# Antibody variants against a Chromobacterium Fe-S protein

The target is an Fe-S protein from Chromobacterium: MSAKRPDSPCIAVCSTAVGDDICRGCARSFDEISQWCFMDEEERELVWQQLPLRQRGLKIAAVFACLPQLHPRDDGEWMSVPCLPWLFRMDGDCLWWRRGEEAARQRDCAGWGPAQVAAFLREQAETDSN

The starting antibody Fv, numbered sequentially along each chain: VH: QVQLQESGPGLVKPSETLSLTCTVSGFSVSFGRWHWVRQAPGKGLEWLGVINGKGLTEYNTPFTSRLTISVDTSKNQFSLKLSSVTAADTAVYYCARQFLHYFSHWGQGTLVTVSS VL: EIVLTQSPDFQSVTPKEKVTITCRASQSIYYYLHWYQQKPDQSPKLLIKHASKLESGIPSRFSGSGSGTDFTLTINSLEAEDAATYYCQQDYELRPTFGQGTKLEIK

Predicted structure:
């Protein structure tokens, strides 16, 4: 609460392989990592506020053994993984998902871990394709 | 509202130093990322360099030997000096603020002509 | 250096037509591509950010799409006031670059 936040979210395991959009450790995008020193406090704060949401997406994507790709939109930052047809995001305990630019669907996922969310998204893809 | 305005001489002689100042209002220069971009008559936009509120700079490669960007927090300004100018440096010079990834605010631009 | 190549360089268009402008990056820049409109004797104006996010106050006839290396700016029903030069810009790396510009004129 009164504890000072570190100057960067790097935890010494940040690595973005060629082609990856986000760091597996800190959840920053490649451009955010490379530009961090030039960002002002307001810019850094906006990134800091996104990181917990991205960390949840990373855990969900890890069930599929992959990193999510980011998709910014007017209503927030969405994610995708190669094996699902969805753009998805977590907002608190609420999962939102959609196909492309279609209207998003929502589900209360309170108490769900990443594996349960991933399973739900997979089930929705199977049901939607039928 | 954040506003940027360029100022400086409109005419500079060849081999001299082009010097421009961008005055920032409605926001502290200490908390932003500040760019210079130019546009030669009839040509496209060319990025020159950036400075942040702490004075950290990065310059476009062709200009690294001639370009200096500085910030003056007491006047809420940042400045450009381009040495050894030639006619090729004739352009409209813009100052701009970068927020996150894009240039959110631009000055009106000022034409600088390099001529004897 | 990341090079952005726009197509076409110039296009003469009729009002109400759909116009498409492309921007191709020399390497993947994911969605870190932005579009600006510049009218004669004016500074650039931000239209689209992050490939597809419409800037506040920009008419809905403007849209952007793409990711990776291929990006498109679309004007669905051209208006006379849309005659301008359009630039794409990347900020995937610290040093931003601009496309060479696409000039639209009204027939």
């Amino acid at each position: 609460m009164s504890a000072k936040r570190p100057d960067s979210p790097c935890i010494a395991v940040c690595s973005t392989a060629v082609g990856d959009d986000i760091c597996r450790g800190c959840a920053r995008s490649f451009d955010e990592i490379s530009q961090w020193c030039f960002m002002d406090e307001e810019e850094r704060e906006l990134v800091w506020q996104q990181l917990p949401l991205r960390q949840r997406g990373l855990k969900i994507a890890a069930v599929f053994a992959c990193l999510p790709q980011l998709h910014p939109r007017d209503d927030g930052e969405w994610m995708s993984v190669p094996c699902l047809p969805w753009l998805f995001r977590m907002d608190g305990d609420c999962l939102w998902w959609r196909r492309g630019e279609e209207a998003a669907r929502q589900r209360d996922c309170a108490g769900w871990g990443p594996a349960q969310v991933a399973a739900f998204l997979r089930e929705q893809a199977e049901t939607d394709s039928n | 509202q954040v506003q940027l305005q360029e100022s400086g001489p409109g005419l500079v002689k060849p081999s001299e130093t082009l010097s421009l100042t961008c005055t920032v209002s409605g926001f502290s220069v200490s908390f932003g990322r500040w760019h210079w971009v130019r546009q030669a008559p009839g040509k496209g936009l060319e990025w020159l360099g950036v400075i942040n509120g702490k004075g950290l700079t990065e310059y476009n490669t062709p200009f690294t030997s001639r370009l200096t960007i500085s910030v003056d927090t007491s006047k809420n300004q940042f400045s450009l000096k381009l040495s050894s100018v030639t006619a090729a440096d004739t352009a409209v010079y813009y100052c701009a603020r970068q927020f996150l990834h894009y240039f959110s605010h631009w000055g009106q631009g000022t034409l600088v002509t390099v001529s004897s | 250096e990341i090079v952005l190549t726009q197509s076409p360089d110039f296009q003469s268009v009729t009002p109400k037509e759909k116009v498409t402008i492309t921007c191709r990056a020399s390497q993947s820049i994911y969605y870190y591509l932005h579009w600006y409109q510049q009218k004669p004797d004016q500074s650039p104006k931000l239209l689209i950010k992050h490939a597809s996010k419409l800037e506040s106050g920009i008419p809905s006839r403007f849209s952007g799409s793409g990711s990776g290396t291929d990006f498109t700016l679309t004007i669905n029903s051209l208006e006379a006031e849309d005659a301008a030069t359009y630039y794409c810009q990347q900020d995937y790396e610290l040093r931003p670059t601009f496309g060479q510009g696409t000039k639209l004129e009204i027939k």

None of these antibodies has been made or tested, so all structures and effects on binding are predictions.

## CDR-L1 and the first two VH loops

What does VL Y30F + VL Y32R, in CDR-L1, do to the starting design? The pair is predicted to be beneficial, and this mutant becomes the reference, the design on which further replacements are made and against which they are judged.

The starting Fv cannot be placed reliably on the target, but the mutant can. VL F30 rests against target D21, while VL R32 forms salt bridges with target D21 and D31 and a hydrogen bond with target S29. A positive side chain is a plausible match for this acidic patch, although the two replacements arrive together and neither can take the credit alone.

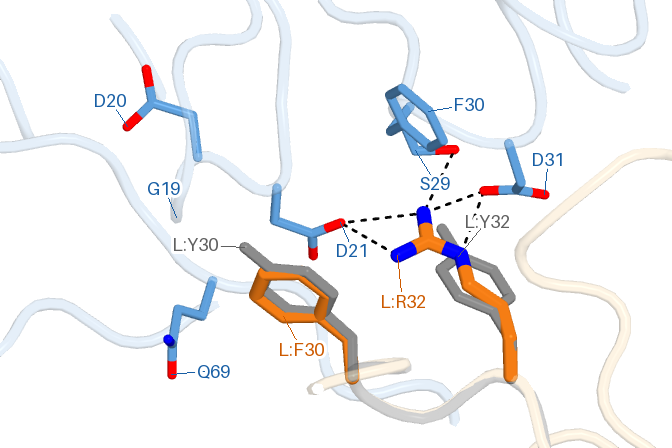
VL Y30F + VL Y32R near target D21, S29 and D31, with old side chains in gray, new ones in orange and target residues in blue. These views use one predicted model apiece and draw its polar contacts as dashes; a bond that most other predictions lack is treated as absent in the text.

How about VH L56N + VL R32P, in CDR-H2 and CDR-L1? This combination is predicted to be strongly deleterious, so the reference stays.

In the reference, VH L56 lies against target C37 and F38, and VL R32 pairs with the aspartates. The mutant has no dependable binding position at all. Asparagine puts a polar amide where leucine meets a hydrophobic surface, while proline removes a charge and constrains the loop backbone. Either could be responsible, or both.

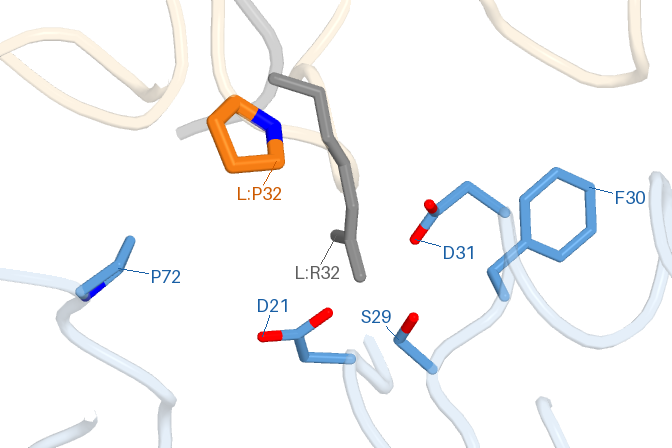
VL R32P, with the mutant laid onto the reference's pose, near target D21, S29 and D31.

Does it matter if CDR-H1 trades a ring for a charge, as in VH F31K? The replacement is predicted to be strongly beneficial and is carried forward.

The phenylalanine only grazes target D40 and E41, and the lysine only grazes D40. Elsewhere, VH Q98 gains a hydrogen bond to target Q35. Such light contacts do not explain so large an effect. One reasonable inference is that a positive, flexible side chain suits these acidic surroundings better than a hydrophobic ring, even without a salt bridge.

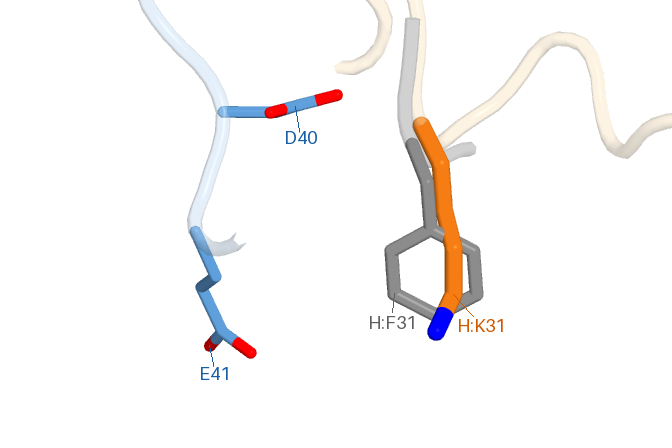
VH F31K beside target D40 and E41.

## Around the VL loops

What happens with another positive charge, VL Y92R in CDR-L3? It is predicted to be neutral, and the reference keeps its tyrosine.

Both side chains lean on target F30, and arginine adds a hydrogen bond to the backbone of target D20. That bond brings no evident advantage, perhaps because polar groups must give up bonds to water in order to pair with each other.

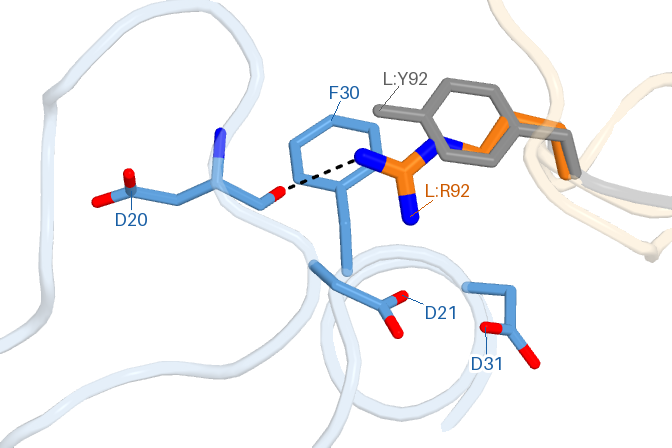
VL Y92R with target D20, D21, F30 and D31.

And next door in the same loop, VL D91S? This one is predicted to be beneficial, giving a new reference.

VL D91 hydrogen bonds to target Q35 through its backbone, but its carboxylate sits close to that of target D31. Serine keeps the backbone bond and drops the charge. The likely gain is relief from repulsion, which shows how a design can improve without adding a contact.

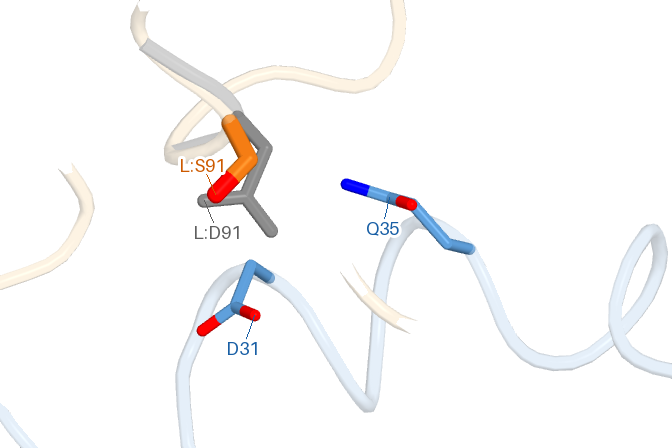
VL D91S near target D31 and Q35.

How does VL K53I fare in CDR-L2? Isoleucine is predicted to be beneficial here, and it joins the reference.

The lysine lies against target R73, whereas isoleucine covers both P72 and R73 on that strand. A compact hydrophobic side chain probably suits the proline ring and the aliphatic part of the arginine, and it also takes a positive charge away from a positive neighbor. The mutant comes out ahead despite losing the hydrogen bonds from VH Q98 to target Q35 and from VH H101 to target D31.

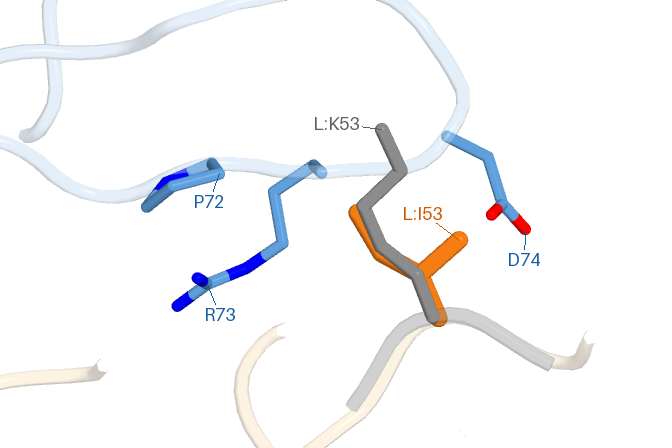
VL K53I alongside target P72, R73 and D74.

What if VL F30Y puts the hydroxyl back in CDR-L1? The change is predicted to be neutral, so phenylalanine remains.

VL F30 contacts target G19, D20, D21 and Q69. Tyrosine still sits against D21 and Q69 and hydrogen bonds to the G19 backbone, but no longer packs against D20. Either ring seems to serve. This hints that VL Y32R matters more in the first mutant, though the design has changed since then.

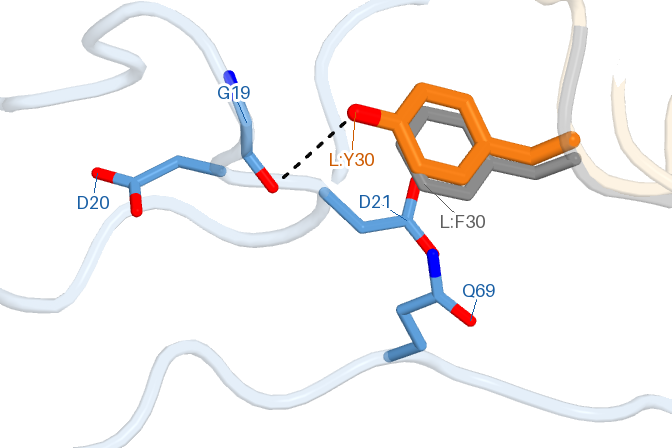
VL F30Y among target G19, D20, D21 and Q69.

## CDR-H3, with CDR-H1 and CDR-L2

What comes of VH R33S + VH L100P, in CDR-H1 and CDR-H3? Together they are predicted to be deleterious, and neither is kept.

VH R33 does several jobs: it hydrogen bonds to target Q35, lies along F38 and M39, and forms a salt bridge with E43. Serine manages only a faint contact with F38. Meanwhile, VH L100 packs against target E43 and bonds to it through the backbone, but proline, which has no backbone NH to donate, hardly reaches that residue. VH F99 also loses its contact with target L46. Both replacements strip away interactions, so the cost cannot be assigned to just one.

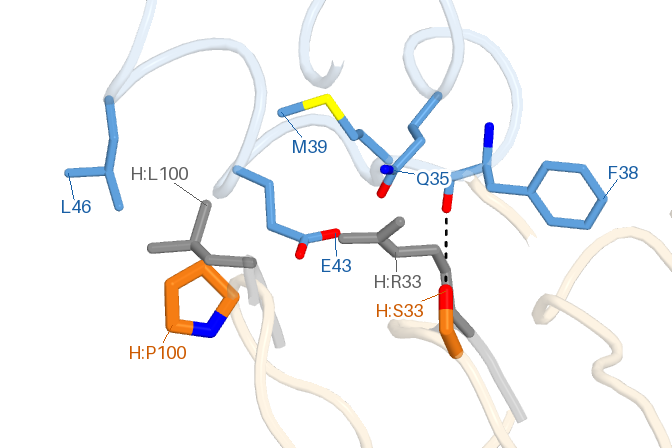
VH R33S + VH L100P with target Q35, F38, M39, E43 and L46.

What about two arginines, VH L100R + VL I53R, in CDR-H3 and CDR-L2? This pairing is predicted to be deleterious, leaving the reference as it is.

VH R100 keeps the backbone bond to target E43 and shifts its packing from E43 to L46. VL R53 still covers target P72 and R73 and adds a salt bridge with D74, while VH H101 regains its bond to target D31. These contacts look favorable and do not account for the result. Possible costs include partly burying charged groups and returning a positive charge to the vicinity of target R73.

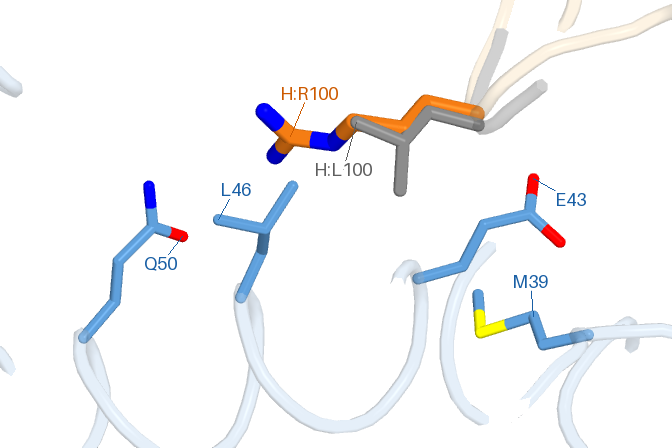
VH L100R near target M39, E43, L46 and Q50.

In the same two loops, where does VH Q98K + VL I53W lead? The double replacement is predicted to be deleterious and is set aside.

At VH 98, lysine is as loosely associated with target Q35 and E43 as glutamine is. VL W53 extends the packing from target P72 and R73 to D74, which it also hydrogen bonds. Further bonds appear from VH H101 to target D31 and from VL S52 to target R73. However, the backbones of VL S91 and VL E93 both let go of target Q35. The bulky ring or the new charge may shift the Fv at the expense of CDR-L3.

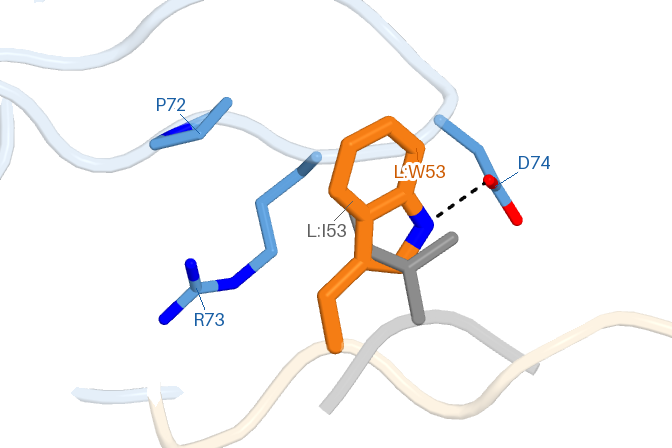
VL I53W beside target P72, R73 and D74.

## CDR-L3 and the second loop of each chain

Does the proline at the end of CDR-L3 matter, judging by VL P96V? Replacing it is predicted to be neutral, and the reference is unchanged.

Neither residue makes lasting contact with the target. The backbone bond from VL E93 to target Q35 disappears without a clear penalty, which suggests that this bond alone is dispensable.

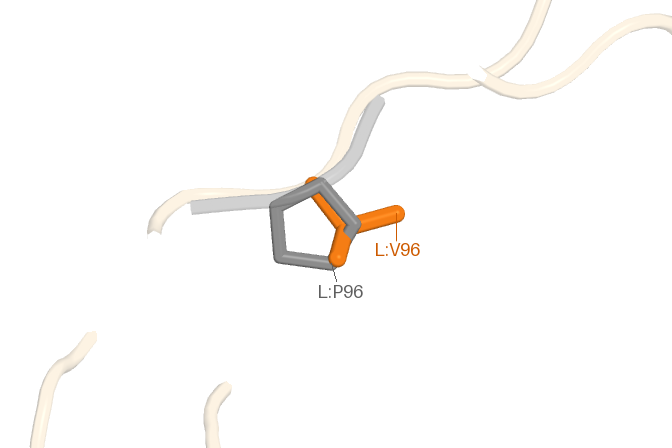
VL P96V, with no target residue close enough to be drawn.

What follows when VL Y92A removes the ring from CDR-L3? This too is predicted to be neutral, so tyrosine stays.

Alanine gives up the packing against target F30 and only brushes D31, S34 and Q35. Since tyrosine, arginine and alanine perform similarly, the side chain at VL 92 appears to contribute little, however well placed it looks.

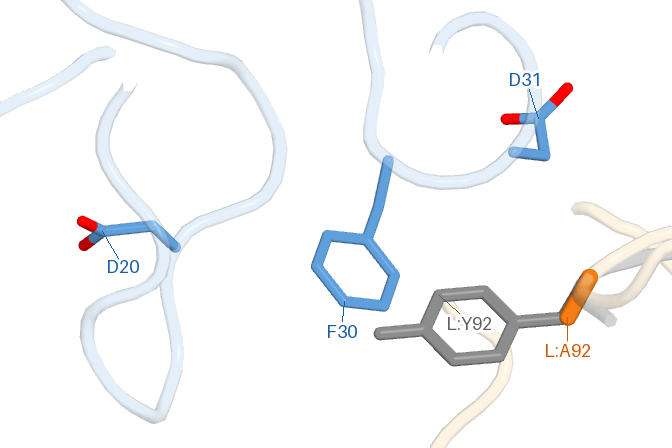
VL Y92A near target D20, F30 and D31.

Does one more carbon in CDR-H2, through VH V50I, make a difference? The effect is predicted to be neutral, and valine is retained.

Both residues sit against target F38. The site apparently accepts either branched hydrophobic side chain, and the larger one finds no new partner.

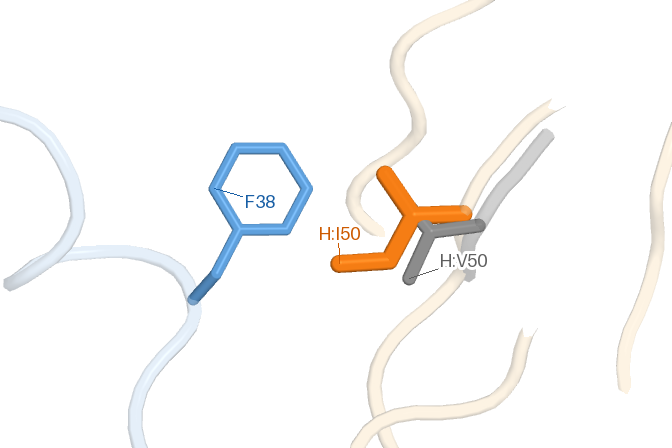
VH V50I next to target F38.

What does a negative charge do in CDR-L2, with VL I53E? Glutamate is predicted to be deleterious, so the reference keeps isoleucine.

VL E53 still lies against target R73 and hydrogen bonds to the D74 backbone, and VH Q98 recovers its bond to target Q35. But the contact with target P72 is gone, and the new carboxylate sits near that of D74. Lost packing and repulsion probably outweigh the added bonds. Isoleucine thus comes out ahead of both lysine and glutamate in direct comparisons, while the evidence against arginine and tryptophan is clouded by their accompanying replacements.

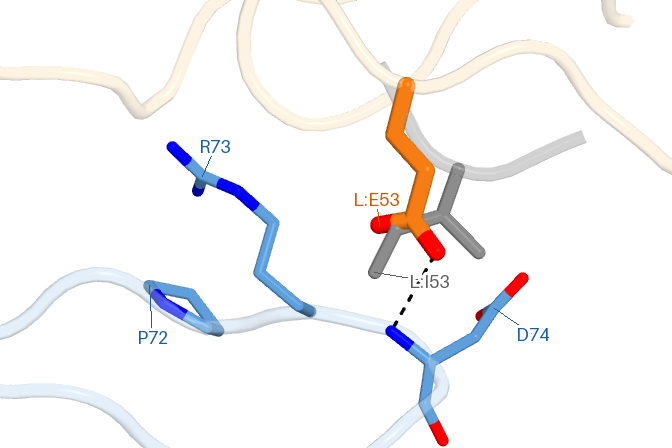
VL I53E with target P72, R73 and D74.

## CDR-H3 and CDR-L1 near target D31

What is the effect of two smaller residues, VH H101G + VL R32S, in CDR-H3 and CDR-L1? The combination is predicted to be beneficial and becomes the reference.

Locally, it looks like a loss. VL S32 gives up the arginine's salt bridges with target D21 and D31 and its hydrogen bond to S29, keeping only a glancing contact with D31. VH H101 just reaches target D31, and the glycine just reaches E43. Packing is also lost between VL F30 and target Q69, and between VL Y31 and target L70.

The gains lie elsewhere: VH R97 now forms salt bridges with target D40 and E42, and VL Y31 hydrogen bonds to target H71. Smaller side chains, or glycine's flexibility, may let the Fv settle differently, though the two replacements cannot be separated. Whatever VL R32 contributes earlier, it is not required in this setting.

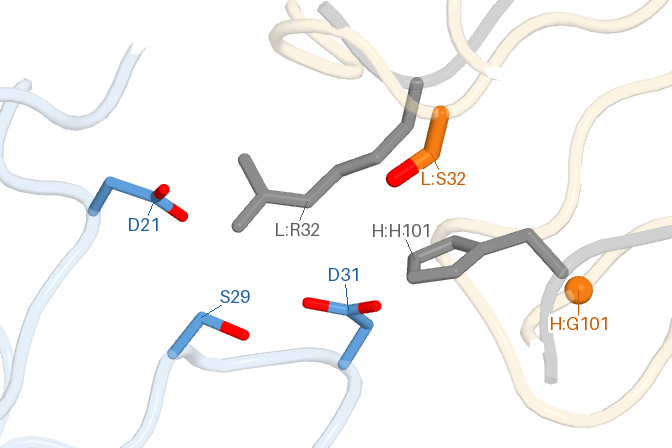
VH H101G + VL R32S with target D21, S29 and D31.

## The whole interface

This last mutant is the best design of the series. Relative to the start it carries VH F31K + VH H101G + VL Y30F + VL Y32S + VL K53I + VL D91S, a set predicted to be strongly beneficial, and its interface is modelled with confidence.

Its sequence is: VH: QVQLQESGPGLVKPSETLSLTCTVSGFSVSKGRWHWVRQAPGKGLEWLGVINGKGLTEYNTPFTSRLTISVDTSKNQFSLKLSSVTAADTAVYYCARQFLGYFSHWGQGTLVTVSS VL: EIVLTQSPDFQSVTPKEKVTITCRASQSIFYSLHWYQQKPDQSPKLLIKHASILESGIPSRFSGSGSGTDFTLTINSLEAEDAATYYCQQSYELRPTFGQGTKLEIK

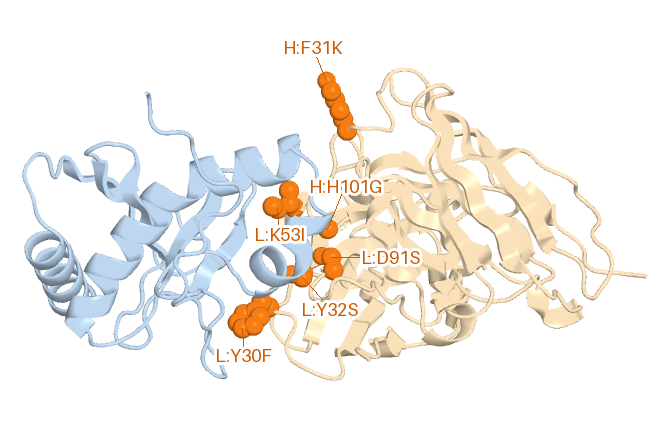
The final complex, with the target in pale blue, the binder in pale orange and side chains that differ from the start as orange spheres.

The predictions favor a binder built around the largely helical stretch from target Q35 to L46. Target F38 is surrounded by VH R33, V50, N52, L56 and E58, together with VL L94. Here the models support a long, positive side chain at VH 33 to reach target E43, and aliphatic ones at VH 56 and VH 100, although the evidence for each comes from paired replacements. VH F99 adds packing against target L46, and the CDR-L3 backbone holds target Q35.

Near the acidic run from target D40 to E42, the favored design has lysine at VH 31 and arginine at VH 97, whose salt bridges appear when VH 101 and VL 32 are both small. On the VL side, the predictions favor an uncharged serine at VL 91 and a compact hydrophobic residue at VL 53, facing target P72 and R73. There is more freedom elsewhere: phenylalanine or tyrosine at VL 30, valine or isoleucine at VH 50, and quite different side chains at VL 92.

The predictions argue against carboxylates next to target D31 or D74, and against charge at VL 53. They also suggest caution with proline at VL 32 or VH 100, since each appears in a deleterious pair. An added hydrogen bond or salt bridge is not enough to recommend a replacement, because its predicted value depends on what the rest of the interface gives up.